User: Which surface does this nanobody cover on its target, a DUF6573 family protein from Desulfovibrio?

Target: MKDEQFEYIHVYSRRKALEDGVLVDVSEQARQTGFKVPVAVSQALYAGYIAPDEELLKDGQSVEGRLHDLLTMVQAAAVKRWDGSRVEFDCIFLMRPRIIEKVRCVATIGPGDNGEAVLTVFMPLDE

Starting nanobody: QVQLVESGGGLVQAGGSLRLSCAASGFSGSSILMAWYRQAPGKEREWVAAISGSSHERRYADSVKGRFTISRDNAKNTVYLQMNSLKPEDTAVYYCNVQDIIFGFLPDDYWGQGTQVTVSA

Folding the sequences together gives this model.
Amino acid sequence: MKDEQFEYIHVYSRRKALEDGVLVDVSEQARQTGFKVPVAVSQALYAGYIAPDEELLKDGQSVEGRLHDLLTMVQAAAVKRWDGSRVEFDCIFLMRPRIIEKVRCVATIGPGDNGEAVLTVFMPLDE
Amino acid sequence: QVQLVESGGGLVQAGGSLRLSCAASGFSGSSILMAWYRQAPGKEREWVAAISGSSHERRYADSVKGRFTISRDNAKNTVYLQMNSLKPEDTAVYYCNVQDIIFGFLPDDYWGQGTQVTVSA
């Protein structure tokens, strides 16, 4: 059986992914941006681009601002390119050394552990 | 304008199978999560299964896992629930639910009228 998928589903519940830190819960900030569903961001996207380092903090960058930017781009992309569960888009972040990085992101809507609609934002390599 | 029409319910003996269908029309939202719920007499409505718009993610309540399979046909905008190994405890009105989620706005829930499933001992 190893393999035939069913073990994967049971091991990687959304609750487990959040507990393990594979997903970072950003639902509180997402509500402030206008989302009415739970929202999580992959750990790699969060650590790489949402959580600014010390020098970026001094440049006025913040977790709140970067999350707002990301989630606003999800909204914009979904209006134009949503395929029923998924959209890909680029989001722009100020990084060091004062370089603007364009990051390819993916947002998906799917069922949570209890069938509720949940939103996940990640990078293609996080799949 | 939005319509959900369930079909496929009926009377079946324990151990039998039924396949429910829910045809959806009139949607203009940017995303759709489709699900089945059920409500037995005197009980609260409970979630049964859900499937994402792309059909890549499926979830089931523990009480039906391994016996029920949700699927969808996006060309027909129809969701199915294959119910195998039915038990008397599965007796309920089964409702199709569609969430049409517009980012930045409240999700809109749409419900069908339900289809009765009765499982005799």

Expert: It covers target strands around I109–G112 and G115–A117, plus loops bearing K36, W82 and D113. Numbering is sequential along each chain, not an antibody scheme. All structures and binding outcomes here are predictions, with no measurements behind them.

User: Binder L33 in CDR1 rests on target G110, P111 and A117; G53 in CDR2 grazes target G84 and S85. Does L33A/G53N weaken or strengthen binding?

Expert: It greatly weakens predicted binding. No reliable pose emerges. Alanine may leave a cavity, or asparagine may crowd the loop.

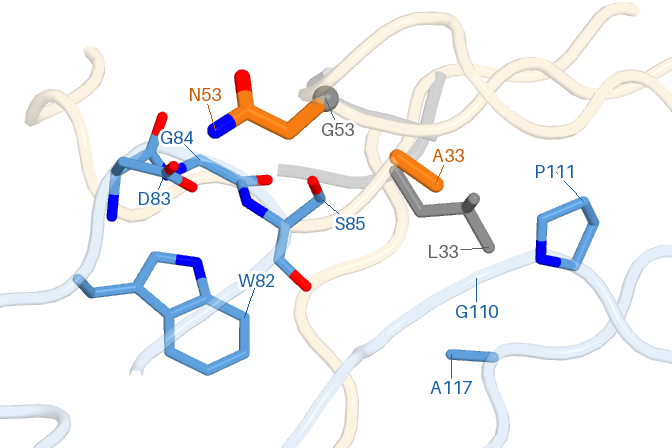
L33A/G53N overlaid on the earlier pose near target G84, S85 and P111, with old side chains gray, new ones orange and target residues blue. These views use one predicted model apiece and draw its polar contacts as dashes; the text counts only contacts that most of the models share.

User: Binder L106 in CDR3 touches target K36. Could L33I/L106S give a tighter hold?

Expert: Yes, a tighter hold is predicted, making this the best design so far. Both positions keep their partners, and binder Q99 gains hydrogen bonds to the target backbone at G115 and A117. Either substitution could be responsible.

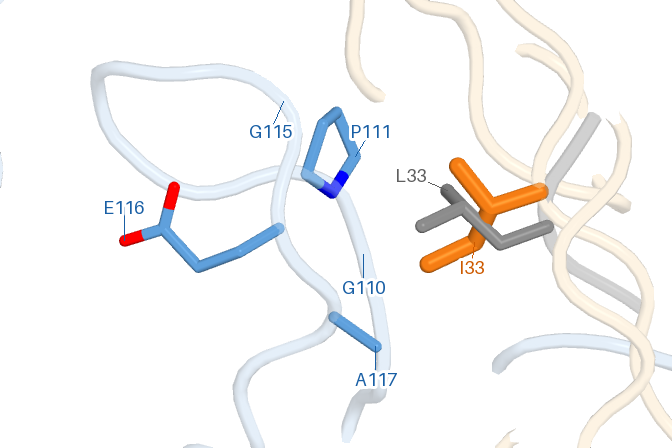
L33I beside target G110, P111 and A117.

User: Binder I33 lies on target G110, P111 and A117, and E57 in CDR2 on P111. What happens with I33Y/E57M?

Expert: Binding likely goes down. Tyrosine bonds to target G115's backbone and methionine adds T108 and G110, but the pose shifts and binder S31 loses target W82 and G84. Added bulk may displace the nanobody.

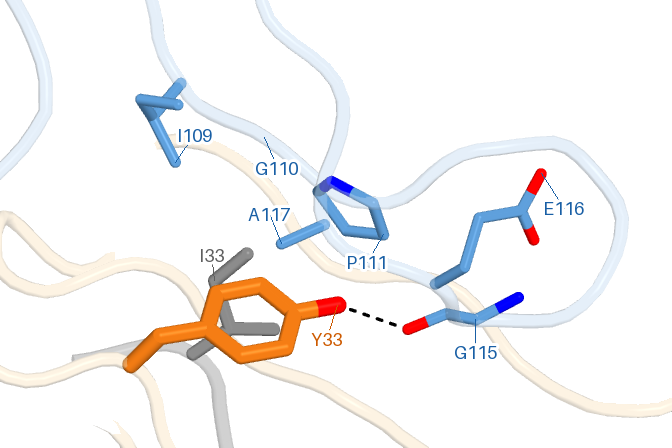
I33Y near target P111, G115 and A117.

User: Binder R59 in CDR2 contacts target P111 and G112, hydrogen-bonds to P111's backbone and forms a salt bridge with D113. Would R59Y bind better or worse?

Expert: Far worse, by prediction, with no dependable pose. Tyrosine lacks the positive charge that probably anchors this edge.

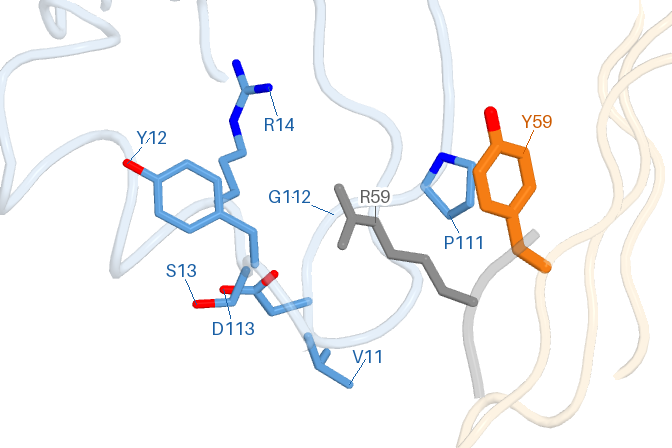
R59Y near target P111, G112 and D113.

User: Binder S106 touches target K36. Would S106T hold more firmly?

Expert: No, about as firmly in the model, so serine stays. Threonine still meets K36, its extra methyl apparently adding little.

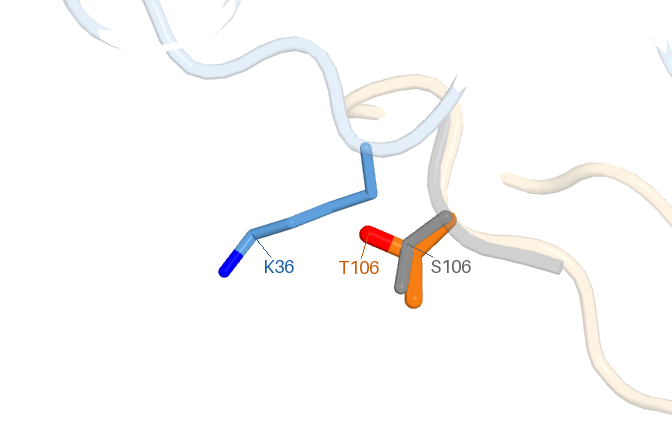
S106T beside target K36.

User: Does R59S, replacing the arginine paired with target D113, outperform the best design so far?

Expert: No, it is predicted to underperform. Serine touches target P111 and bonds to G112's backbone, but the salt bridge goes, as does binder E57's contact with P111. A neutral hydrogen bond seems a poor replacement.

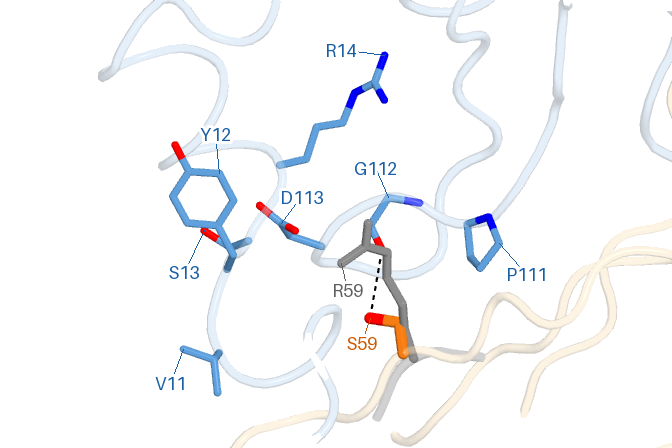
R59S near target P111, G112 and D113.

User: Binder G104 in CDR3 skims target G34, F35 and K36. Does G104S weaken or strengthen binding?

Expert: Neither; predicted binding is steady, and glycine stays for now. Binder I101 picks up target A117, but serine remains peripheral, which may explain the tolerance.

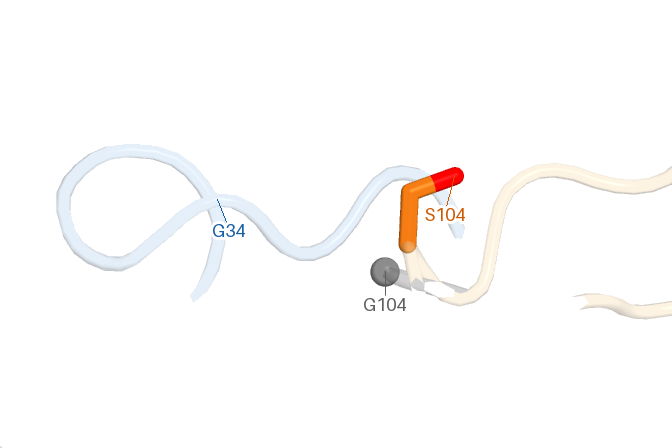
G104S near target G34.

User: Binder S52 in CDR2 brushes target S85 and I109–P111; I101 in CDR3 rests on I109. Could S52K/I101T tighten the hold?

Expert: No, a much looser hold is expected, and no credible pose appears. Lysine may not fit, or threonine may weaken a hydrophobic contact.

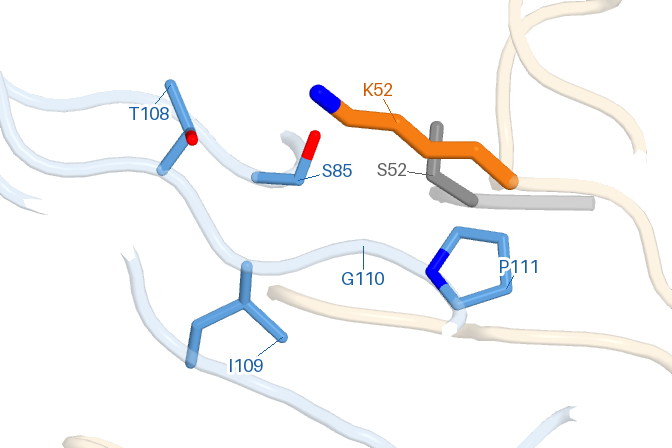
S52K near target S85, I109 and P111.

User: What happens with R59H, at the arginine spanning target P111–D113?

Expert: Binding likely drops. Histidine retains only P111, and binder E57 loses it, although framework Y37 bonds to target N114's backbone. Shorter and mostly neutral, histidine apparently cannot replace the salt bridge.

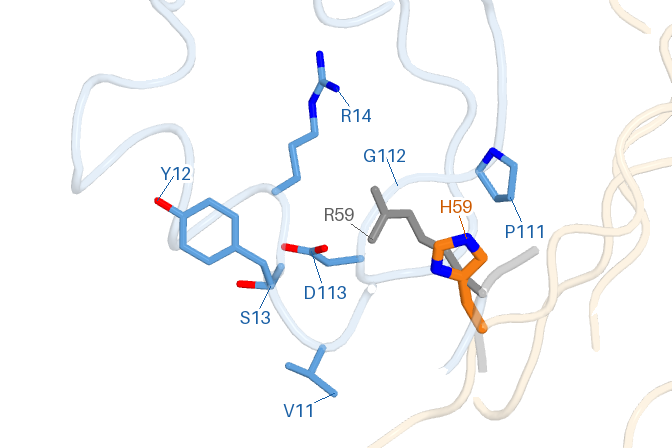
R59H near target P111, G112 and D113.

User: Binder Q99 in CDR3 hydrogen-bonds to the backbone of target G115 and A117. Is Q99Y better or worse?

Expert: Much worse in the prediction, without a trustworthy pose. Glutamine's amide both donates and accepts hydrogen bonds, an arrangement a bulky ring probably cannot reproduce here.

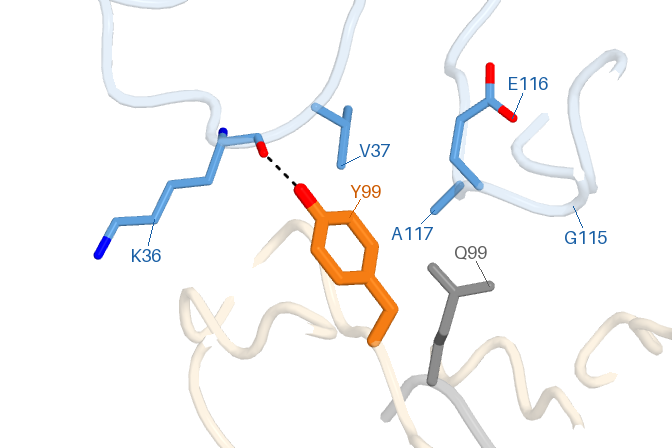
Q99Y near target G115, E116 and A117.

User: Binder I32 in CDR1 grazes target G84, and S52 brushes S85 and I109–P111. Would I32L/S52F hold more firmly?

Expert: No, less firmly as modelled. Phenylalanine presses on those neighbors, while leucine makes no lasting contact. Binder S31 loses target W82, binder A50 loses P111, and binder S54 loses a hydrogen bond to S85. The ring may wedge the surfaces apart, though I32L could contribute.

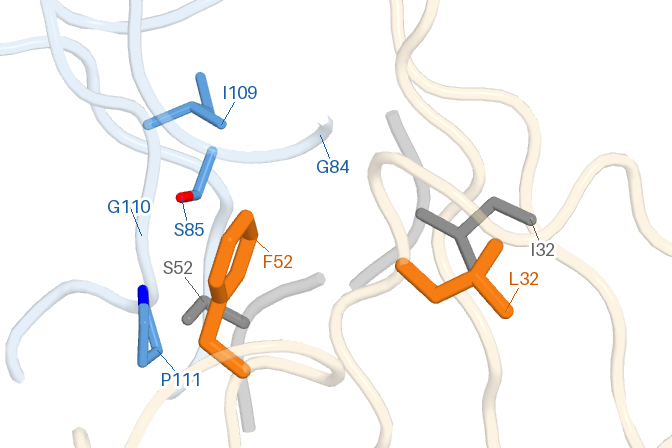
I32L/S52F near target G84, S85 and P111.

User: Binder F103 in CDR3 touches target V79. Does F103P outperform the best design so far?

Expert: Yes, it is predicted to, and it carries forward. Proline meets target A78. Binder I33, I101 and I102 gain target I109, A117 and W82 respectively, while binder S31 loses W82. Proline may stiffen CDR3 into a shape that seats these hydrophobic side chains.

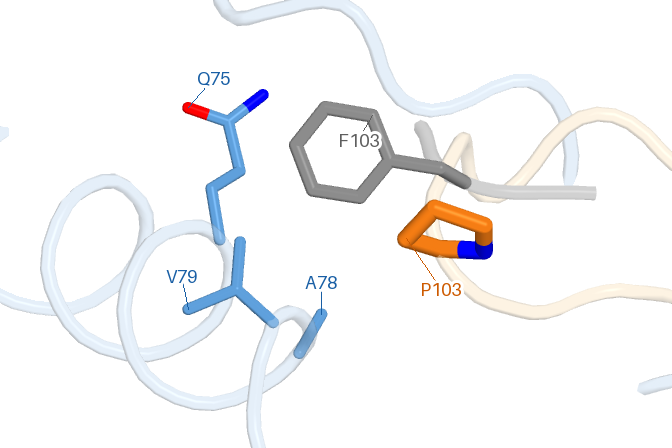
F103P beside target A78 and V79.

User: Binder S31 in CDR1 now bonds to target G84's backbone, and G104 skims G34. Does S31T/G104S weaken or strengthen binding?

Expert: It strengthens predicted binding, and both substitutions stay. Threonine nestles against target W82 and I109 while binder S30 takes over the G84 bond, though CDR3 sheds contacts with target A78, W82 and A117. S104 remains peripheral. Since G104S alone is neutral in an earlier design, threonine's methyl is the likelier contributor.

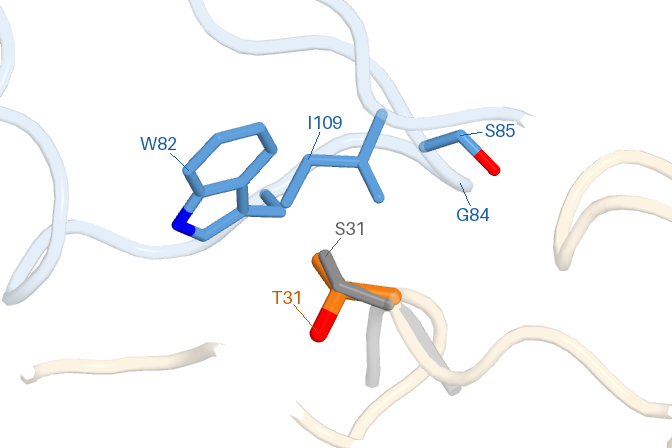
S31T near target W82, G84 and I109.

User: Binder T31 sits against target W82 and I109. Could T31W tighten the hold?

Expert: No, the modelled hold loosens. Tryptophan also reaches target A78 and L119, but binder S30 leaves G84 and binder Q99 leaves E116. Its size probably disturbs neighboring contacts.

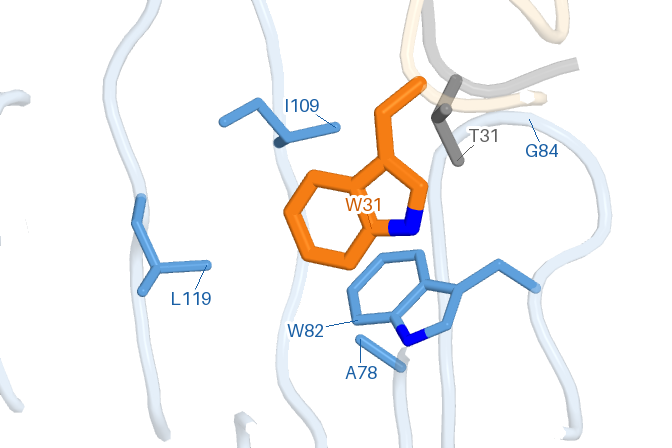
T31W among target A78, W82, I109 and L119.

User: Binder S52 brushes target S85 and I109–P111, and E57 rests on P111. What happens with S52Q/E57Y?

Expert: Binding likely falls sharply. Glutamine contacts target S85, G110 and P111, while tyrosine only grazes S85 and P111. Despite gains elsewhere, binder S30 loses target G84 and binder I33 loses I109. Crowding is plausible, from either substitution.

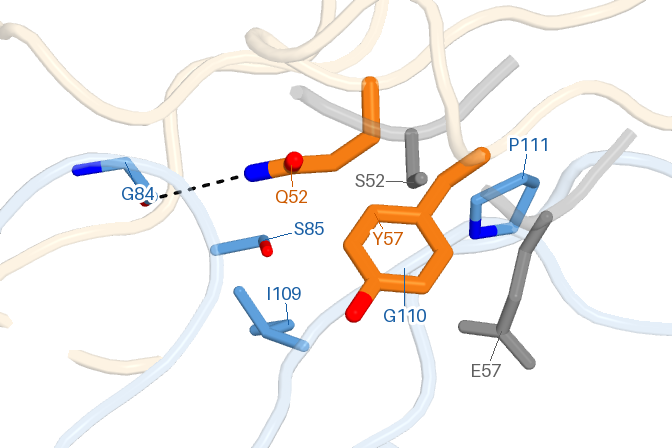
S52Q/E57Y near target S85, G110 and P111.

User: Binder G53's backbone bonds to target S85, and I101 touches target V37 and I109. Is G53P/I101L better or worse?

Expert: Predicted binding is far worse. Proline contacts target G84, S85 and I109 but loses the hydrogen bond, while leucine trades V37 for A117. Binder S30 loses target G84, and binder I33 loses P111. Proline's rigid backbone may be at fault, though leucine's effect cannot be separated.

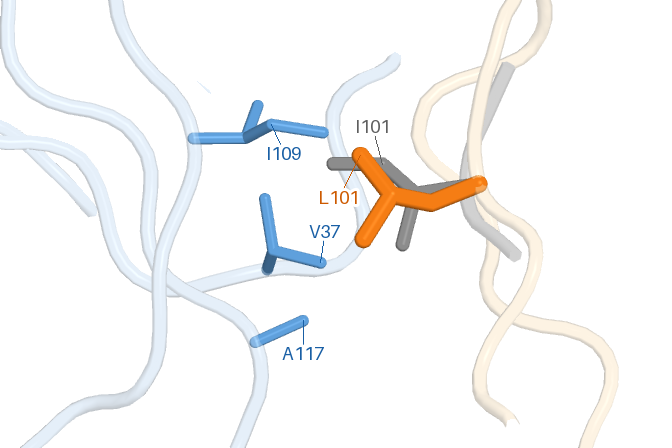
I101L among target V37, I109 and A117.

User: Would T31N, replacing the threonine against target W82 and I109, hold more firmly?

Expert: No, less firmly by prediction. Asparagine keeps W82 and bonds to target S85's backbone but gives up I109, and nearby contacts rearrange. This spot seems to prefer a compact side chain with some nonpolar surface.

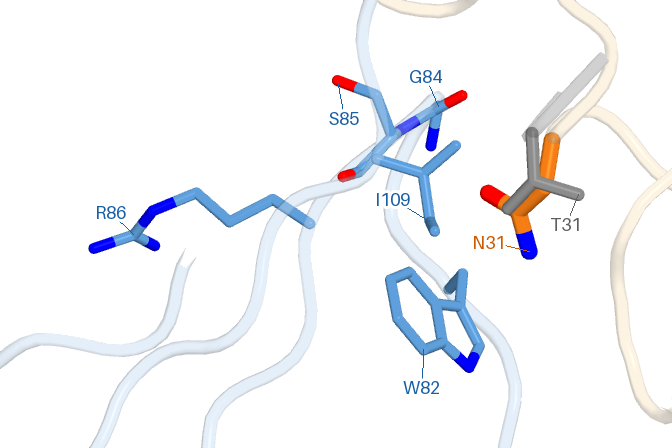
T31N near target W82, S85 and I109.

User: Binder R59 pairs with target D113 and bonds to the Y12 and P111 backbones; I102 in CDR3 touches target W82 and I109. Does R59Y/I102W outperform the best design so far?

Expert: No, it is predicted to underperform badly. Tyrosine merely touches P111, tryptophan swaps I109 for target A78 and V79, and the pose shifts, costing CDR1 contacts. R59Y alone is damaging earlier, so I102W's own effect is unclear.

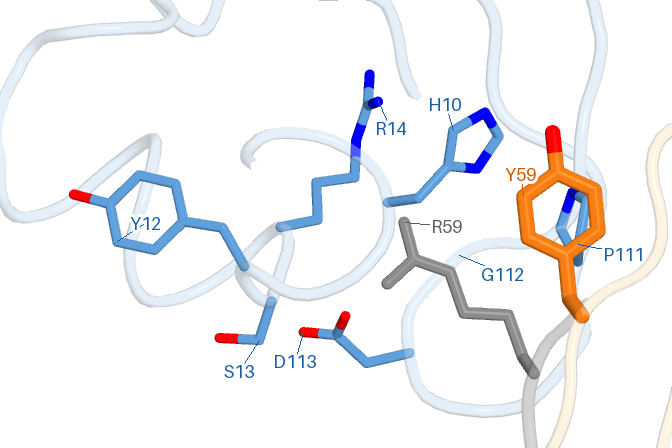
R59Y near target Y12, P111 and D113.

User: Which design is best overall, and what does this target want?

Expert: The S31T/L33I/F103P/G104S/L106S mutant, predicted to bind far better than the start, with a confidently modelled interface.

Final nanobody: QVQLVESGGGLVQAGGSLRLSCAASGFSGSTIIMAWYRQAPGKEREWVAAISGSSHERRYADSVKGRFTISRDNAKNTVYLQMNSLKPEDTAVYYCNVQDIIPSFSPDDYWGQGTQVTVSA

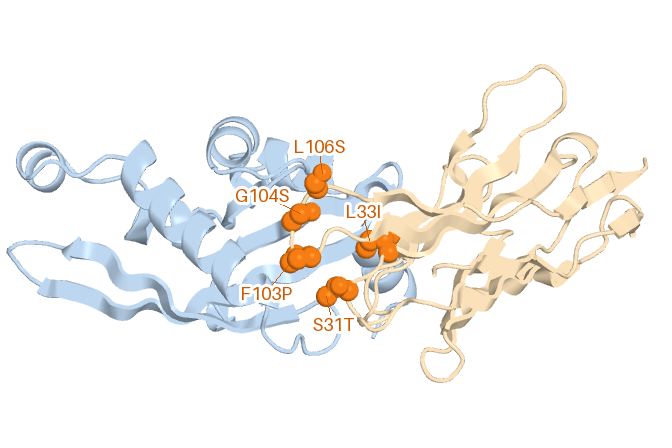
The whole final complex, target pale blue and binder pale orange, with changed side chains as orange spheres.

The predictions favor arginine at binder 59 for target D113, and glutamine at 99 for the G115 and A117 backbone. They favor compact, branched side chains around target W82, I109 and P111: binder T31, I33, I101 and I102. Proline suits 103, while binder F105, never varied, covers target F35, V74, Q75, A78 and L119. Binder 104 tolerates glycine or serine, and 106 serine or threonine.

They disfavor losing the charge at 59 or placing large rings at 31 or 99. Keeping binder 52 and 53 small also looks safer, although the evidence there comes only from paired substitutions. Extra contacts at one position often come with predicted losses next door.